# Editing a nanobody against a Halomonas DsrE family protein

The target was a DsrE family protein from Halomonas: MVDDVSRLITLSRAPYDSNTLREGLDVALVAAAFGEPVTLLFQGQGVLALVKDQAAGAPGQKAVHPILAMLEMYDIDELLVAEESLLRLGLAAEQLIPAAQVISNAELAALYRGGRDILHF

The starting nanobody, numbered sequentially along its chain: QVQLVESGGGLVQAGDSLRLSCAASGRKISSIYAGWFRQAPGKERERVASINLLTGSTDYADSVKGRFTISRDNAKRTLYLQMNTLKPEDTAVYYCAAQRWGEWSYWGQGTQVTVSS

The predicted pose of the binder on its target:
């Protein structure tokens, strides 16, 4: 069923901190456009890119949310979020957009131990 | 595009075993969860078994625990359901499914399993 040769792109920088998160998303879009399966993992402050649009709490979303919409158009299947990162930021899963899938520490470890090509941003 | 195609269904007698297969074709997908669902006439579709494709952890409906086993073969892009000790109440159309964005979004067309007494 599932081939674990998907490209794993990790996104750890806040969307408002630098261009790094956006560069990682652009790499994901290019890979998807060439038909390669892509898995996105948001961890650390990168999780802030997935917070629902809120009046007070949406820093940098203007630069990121259009790109997230494009990811859906390119059939990028997973927007994974490290549970530990949510807890450290004091966020609940309900505060994230519906496409976000929170994964446990065990799932995160398994993801890193797979045979995937990994790109860190 | 991703396509899921089930096979292995058929008519069997109570107590028999049957193995269903689900082949994925087209673009590779990175789903965390895959599973088997079934729908008997006049009933709602129910989850039979699921597998976490990262950890290998499995979950089963109470009605099939100990009799059914879900497994995968990553090299063949194939999901399996081994069904042992089949009962007439297992009669249903069986569907392979995989999640996208936390939802069961990829579905096969289904394969009929009929268990006669």
């Amino acid at each position: 069923m599932v081939d674990d040769v998907s490209r794993l792109i990790t996104l750890s920088r806040a969307p408002y901190d630098s261009n790094t998160l956006r560069e990682g998303l652009d790499v994901a879009l290019v890979a998807a456009a060439f038909g390669e399966p892509v898995t996105l993992l948001f961890q650390g402050q990168g999780v802030l890119a997935l917070v629902k649009d809120q009046a007070a709490g949406a820093p940098g979303q203007k630069a990121v949310h259009p790109i997230l919409a494009m990811l859906e158009m390119y059939d990028i299947d997973e927007l994974l979020v490290a549970e530990e990162s949510l807890l450290r930021l004091g966020l609940a899963a309900e505060q994230l957009i519906p496409a976000a899938q929170v994964i446990s520490n065990a799932e995160l470890a398994a993801l890193y131990r797979g045979g995937r090509d990994i790109l860190h941003f | 595009q991703v396509q899921l195609v089930e096979s292995g269904g058929g008519l069997v007698q109570a107590g028999d075993s049957l193995r269903l297969s689900c082949a994925a074709s087209g673009r590779k997908i990175s789903s965390i969860y895959a599973g088997w669902f079934r729908q008997a006439p006049g009933k709602e579709r129910e989850r039979v078994a699921s597998i976490n494709l990262l950890t290998g952890s499995t979950d089963y409906a109470d009605s099939v625990k100990g009799r059914f086993t879900i497994s995968r073969d990553n090299a063949k892009r194939t999901l399996y359901l081994q069904m042992n000790t089949l009962k007439p109440e297992d009669t249903a159309v069986y569907y392979c499914a995989a999640q996208r964005w936390g939802e069961w979004s990829y579905w096969g067309q289904g394969t009929q399993v009929t268990v006669s007494s």

Every structure and binding outcome here was computed from models, and none was measured.

## I32Y

Let's begin in the binder's CDR1, where Ile32 lay against the target's Glu78 and Leu80, its backbone hydrogen-bonded to Glu78. With tyrosine there, the variant was predicted to bind more tightly and became the working design. Tyr32 kept those contacts, touched the target's Leu111 and hydrogen-bonded to Thr39, so its longer reach probably helped.

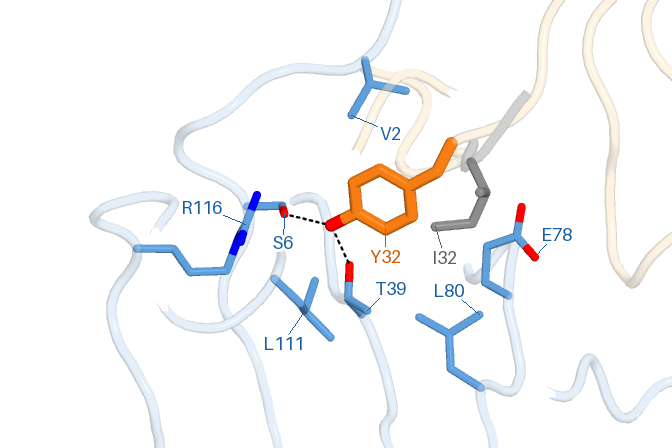
I32Y near target Thr39, Glu78, Leu80 and Leu111, with the old side chain gray, the new one orange and target residues blue. Each close-up shows one of several predicted models, with close polar atoms joined by dashes; the discussion ignores those that don't recur across predictions.

## R27Y, Y33D and L53P

The binder's Arg27 formed salt bridges with target Asp75 and Asp77, Tyr33 hydrogen-bonded to target Glu107, and CDR2's Leu53 touched target Val2. Replacing all three gave far weaker predicted binding. No reliable pose emerged, but losing a positive charge and adding a negative one plausibly suited this acidic surface poorly.

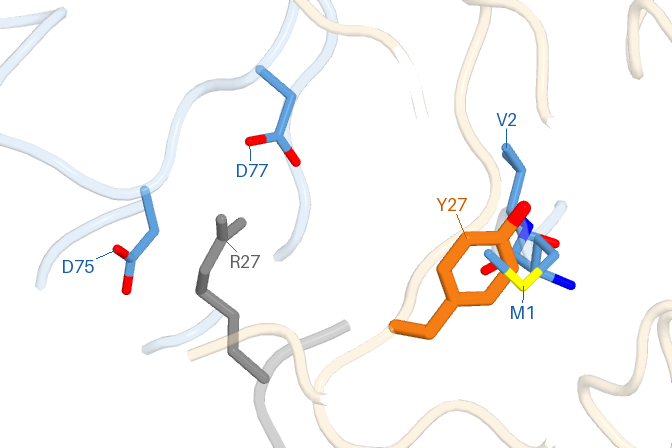
R27Y overlaid on the earlier pose, near target Asp75 and Asp77.

## Y32M, L54V and W101T

On the binder, Tyr32 reached across to target Leu111, which Leu54 also touched, while CDR3's Trp101 lay among target Leu71, Leu79 and Ala99. This variant was predicted to bind far more weakly. Its placement was uncertain, though shrinking three side chains may have sacrificed too much buried surface.

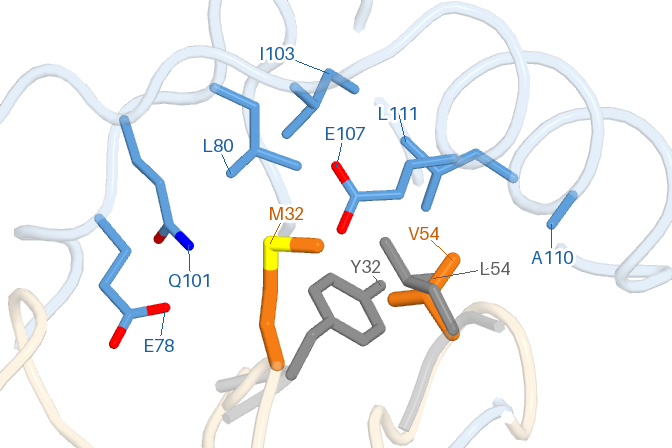
Y32M and L54V near target Glu78, Leu80 and Leu111.

## K28P, Y33T and L53S

Here the binder's Lys28 rested against target Asp3 and Pro37, Tyr33 against Glu78, Gln101 and Glu107, and Leu53 against Val2. Predicted binding became much weaker, and the model could not settle on a complex. Proline may have constrained CDR1, and the other replacements may have been too short.

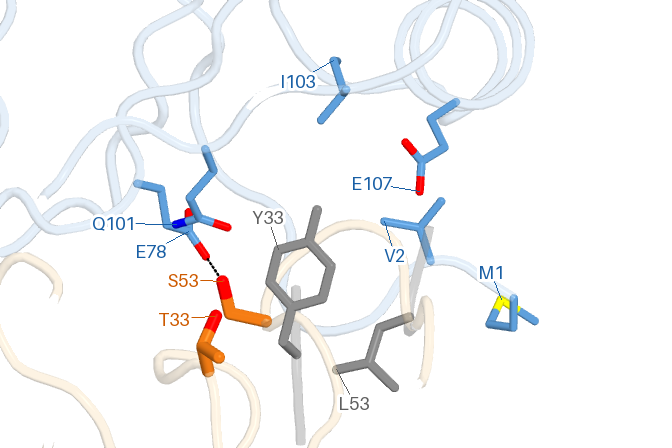
Y33T and L53S near target Val2, Gln101 and Glu107.

## R27K, Y33F and A98G

Now consider some conservative replacements. Binder Arg27 paired with target Asp75 and Asp77, Tyr33 bonded to Glu107, and CDR3's Ala98 touched Met1. The variant was predicted to bind far more weakly. Lys27 held only Asp75, Phe33 lacked the hydroxyl for Glu107, and Gly98 made no lasting contact. These small losses may have added up.

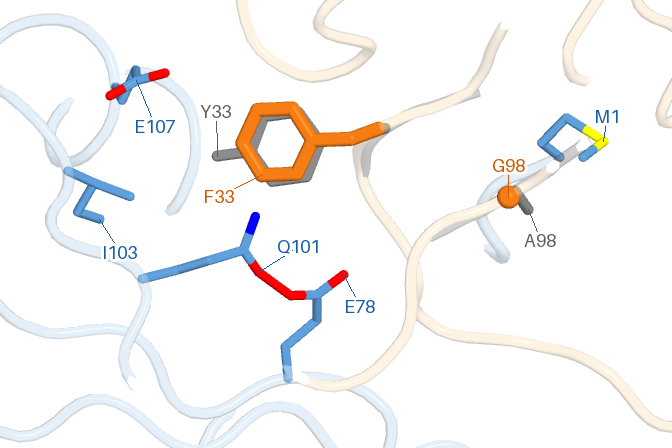
Y33F and A98G near target Met1, Gln101 and Glu107.

## S31H and Y33H

The binder's Ser31 and Tyr33 hydrogen-bonded to the target's Glu78 and Glu107, respectively. With histidine at both positions, the prediction was for far weaker binding. There were no trustworthy contacts to explain this, although histidine, mostly uncharged at neutral pH, would offer these glutamates little electrostatic attraction.

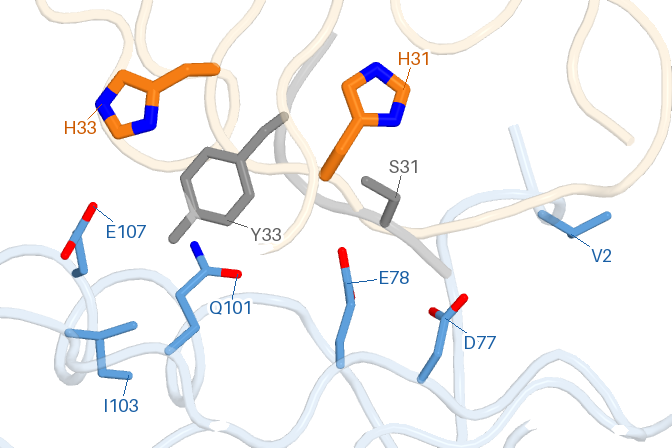
Y33H and S31H near target Glu78 and Glu107.

## K28F, S30R and S31Y

Staying in CDR1, binder Lys28 touched target Asp3 and Pro37, Ser30 bonded to Val38's backbone and to Asp77, and Ser31 bonded to Glu78. The variant was predicted to bind much more weakly and had no dependable pose. Bulky replacements for the serines may have crowded a loop lying close to the target.

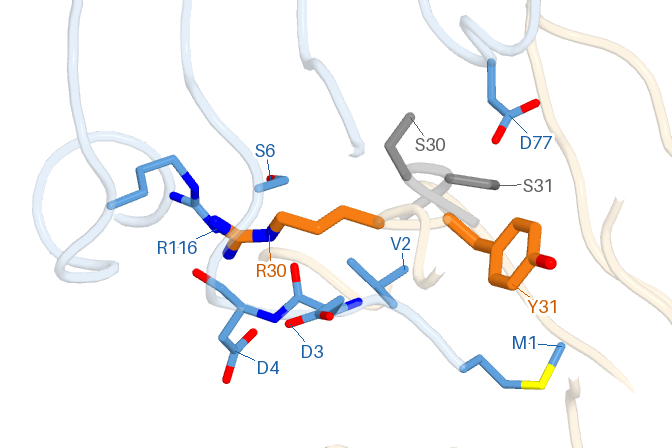
S30R and S31Y overlaid on the earlier pose, near target Val2, Asp3 and Asp77.

## S30T, Y33R and W101L

Binder Ser30 bonded to target Val38 and Asp77, Tyr33 to Glu107, and Trp101 spread from target Leu71 to Ala99. Together these replacements were predicted to bind more tightly, giving us a new working design.

Arg33 formed a salt bridge with target Glu107, and Thr30 touched Pro37. Leu101 covered less surface but kept the backbone hydrogen bond to Asp77, while the binder's Tyr32 traded target Thr39 and Leu111 for Ile103. The new charge pair is an appealing explanation, but no variant tested it alone.

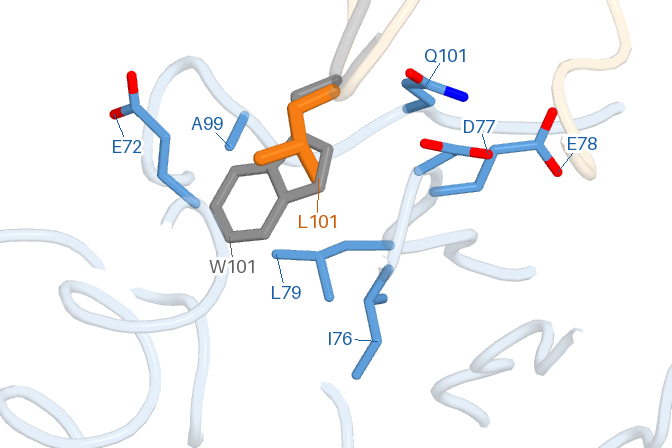
W101L near target Asp77, Glu78, Leu79 and Ala99.

## R100T

In CDR3, binder Arg100 formed a salt bridge with target Asp77 and hydrogen-bonded to the backbone of Glu72, Tyr74 and Ile76. Threonine there was predicted to bind more weakly. It merely touched Asp77, and the binder's Tyr106 also lost its hydrogen bond to that residue. This single replacement suggested that the site needed arginine's length, charge and hydrogen-bond donors.

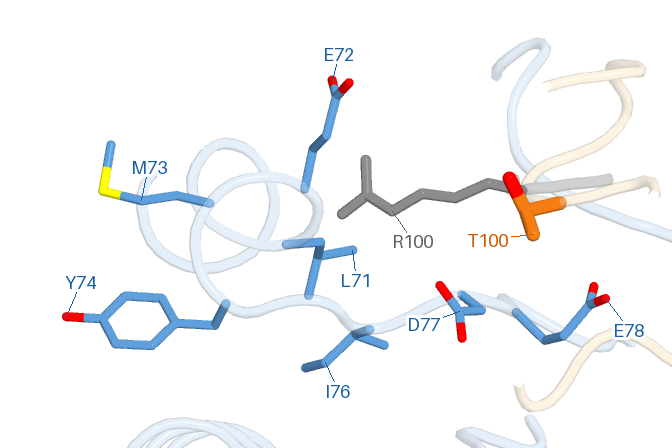
R100T near target Glu72, Tyr74, Ile76 and Asp77.

## S31Q, L54D and R100Y

Binder Ser31 now only grazed the target, Leu54 touched target Leu111, and Arg100 gripped the loop around Asp77. This combination was predicted to bind far more weakly, with no convincing placement. Losing Arg100 probably contributed, as it had alone, and aspartate would be a poor partner for a leucine.

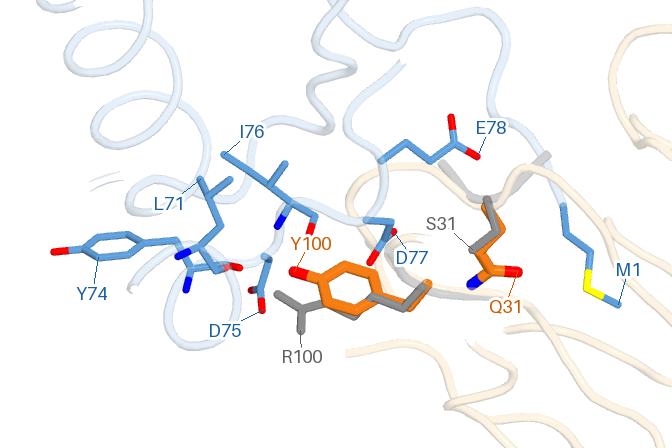
R100Y and S31Q overlaid on the earlier pose, near target Tyr74, Ile76, Asp77 and Glu78.

## L53M, G102K and Y106P

The binder's Leu53 lay against target Met1 and Val2, Gly102's backbone bonded to target Gln101, and Tyr106 bonded to Asp77. Weaker binding was predicted for the variant. None of the new residues held a persistent contact, and the nanobody shifted. Fresh CDR2 contacts with target Ala106 and Glu107 apparently did not make up for the losses.

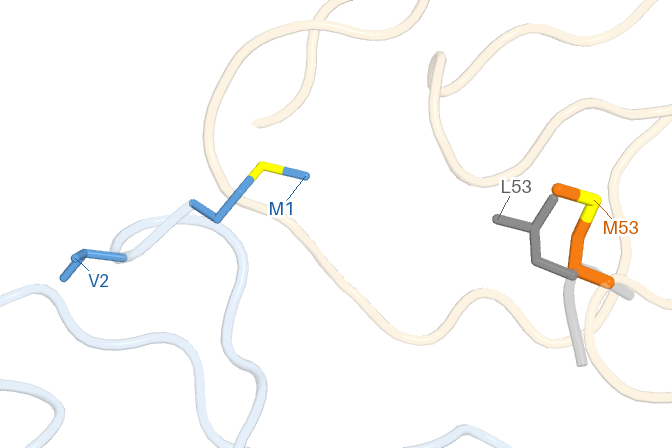
L53M near target Met1 and Val2.

## R27K, L53T and Y106E

Binder Arg27 paired with target Asp75 and Asp77, Leu53 covered Met1 and Val2, and Tyr106 bonded to Asp77. These replacements were predicted to bind far more weakly. The pose was unresolved, but a glutamate at binder position 106 could well have repelled the target's Asp77.

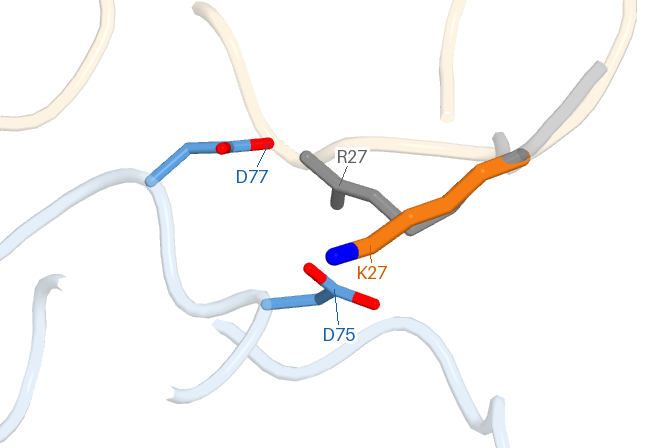
R27K overlaid on the earlier pose, near target Asp75 and Asp77.

## Y32V, T55I and L101W

Binder Tyr32 touched target Glu78, Leu80 and Ile103, Thr55 touched Glu107, and Leu101 lay along Asp77 to Leu79 and Ala99. The variant was predicted to bind more tightly and took over as the working design.

The restored Trp101 reached target Leu68, Leu71 and Glu72 and bonded to Ile76's backbone. Ile55 added target Ala106, while Val32 kept Glu78 and Leu80. Broader packing probably helped, though we cannot divide the credit.

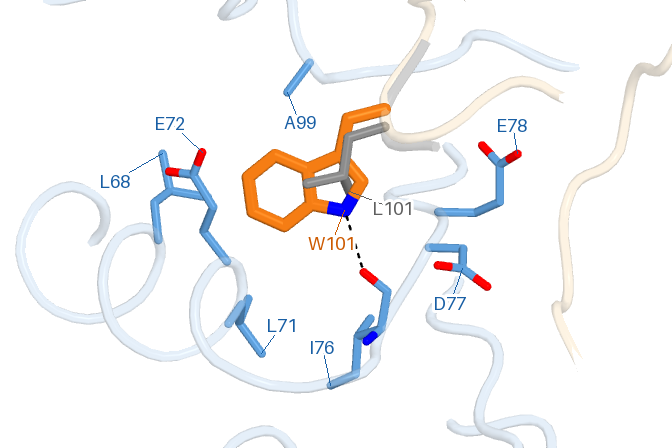
L101W near target Leu68, Leu71, Glu72 and Ile76.

## K28R and V32I

Binder Lys28 now touched only target Pro37, and Val32 sat against Glu78 and Leu80. Predicted binding tightened with this pair, and both were carried forward. Arg28 made a salt bridge with target Asp3 and added contact with Val5, whereas Ile32 had the same partners as valine. That pointed toward the arginine, although isoleucine might also have fitted more snugly.

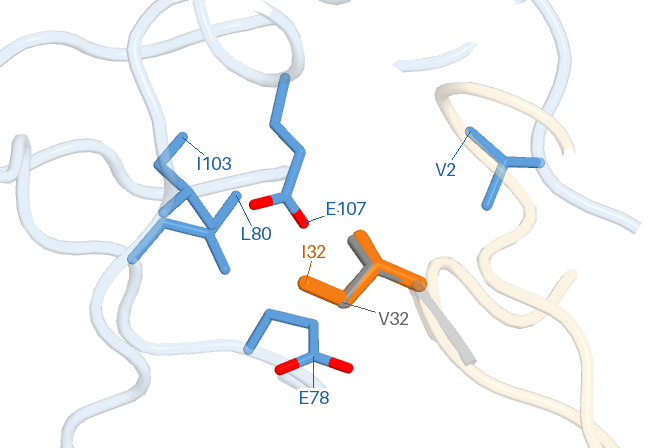
V32I near target Glu78 and Leu80.

## I32N, L54F and Y106F

Binder Ile32 met target Glu78 and Leu80, Leu54 met Glu107 and Leu111, and Tyr106 hydrogen-bonded to Asp77. The variant was predicted to bind far more weakly and could not be placed reliably. Phenylalanine could not supply Tyr106's hydrogen bond, and polar asparagine was probably a poor match for the target's Leu80.

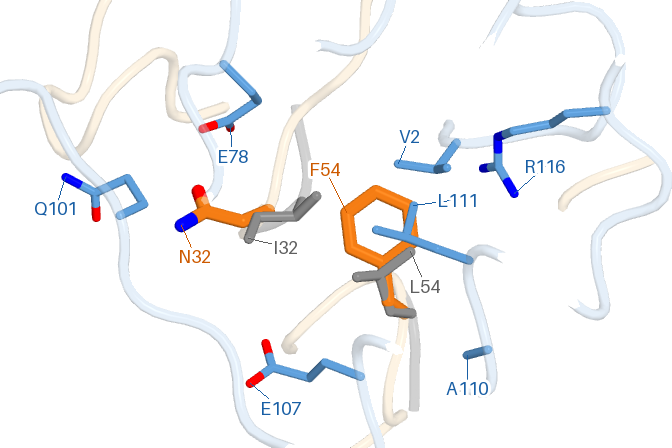
I32N and L54F overlaid on the earlier pose, near target Glu78, Glu107 and Leu111.

## Y106R

What about a positive charge in place of binder Tyr106, which both touched and hydrogen-bonded to target Asp77? Arginine was predicted to bind more weakly. It did form a salt bridge with Asp77, but the ring's packing was gone, as was binder Trp101's contact with target Glu78. With the binder's Arg27 and Arg100 already beside Asp77, more charge may have offered little.

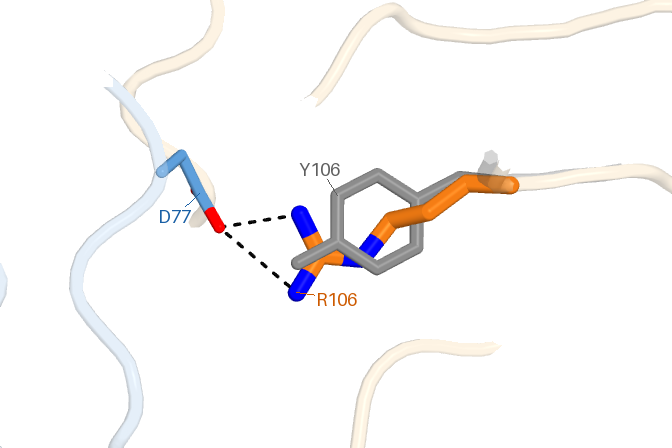
Y106R beside target Asp77.

## S31R, I32F and N52S

Binder Ser31 skimmed target Val2, Asp77 and Glu78, Ile32 rested on Glu78 and Leu80, and CDR2's Asn52 hydrogen-bonded to Glu107. Far weaker binding was predicted, with no credible pose to show why. Ring size alone seemed an unlikely cause, since tyrosine had fitted at position 32. Crowding at 31 or a lost bond at 52 remained possible.

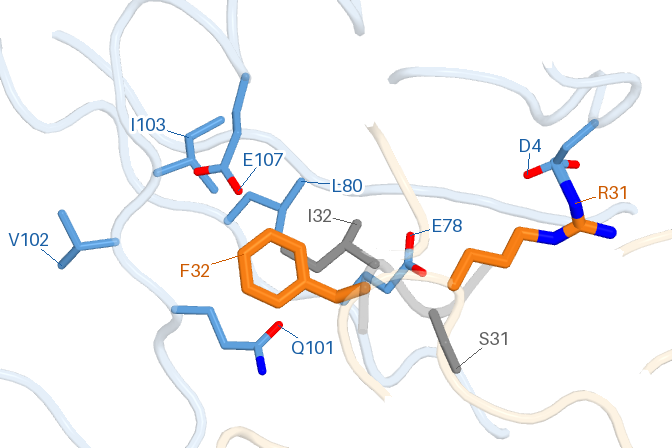
I32F and S31R near target Glu78 and Leu80.

## What the predictions favored

The best design overall came from the K28R and V32I variant: QVQLVESGGGLVQAGDSLRLSCAASGRRITSIRAGWFRQAPGKERERVASINLLIGSTDYADSVKGRFTISRDNAKRTLYLQMNTLKPEDTAVYYCAAQRWGEWSYWGQGTQVTVSS

It was predicted to bind far more tightly than the start, with a confidently modelled interface. Its net replacements were K28R, S30T, Y33R and T55I, since positions 32 and 101 had returned to their original residues.

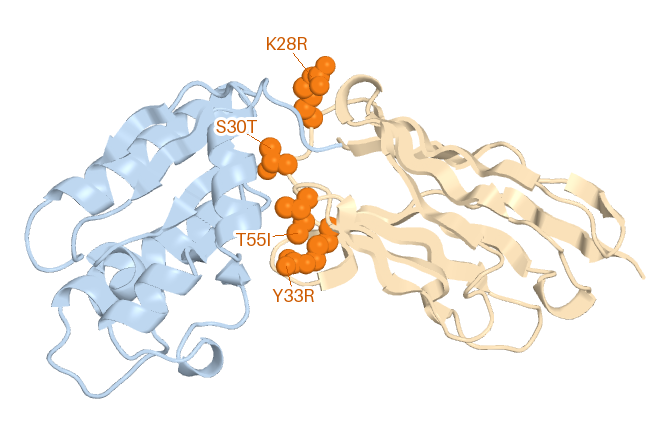
The final complex, with the target pale blue, the binder pale orange and side chains that differ from the start as orange spheres.

So what did this target want? The predictions favored arginines facing its acidic residues: binder position 27 at Asp75 and Asp77, 28 at Asp3, 33 at Glu107 and 100 at Asp77 and the neighboring backbone. Only Arg100 was tested alone. Target Asp77 was the hub, also bonding to binder Tyr106 and the backbones of Thr30 and Trp101.

Around those charges, the models favored hydrophobic packing. Binder position 101 took tryptophan or leucine, with tryptophan reaching further, and position 32 took isoleucine, valine or tyrosine against target Leu80. In CDR2, Leu53 covered the target's N-terminus, while Leu54 and Ile55 met the helix carrying Glu107, to which Asn52 hydrogen-bonded.

The predictions argued against replacing Arg100 or Tyr106, even with an arginine at 106. Less firmly, because these came in combinations, they disfavored acidic replacements, prolines in the contacting loops and large side chains at binder position 31.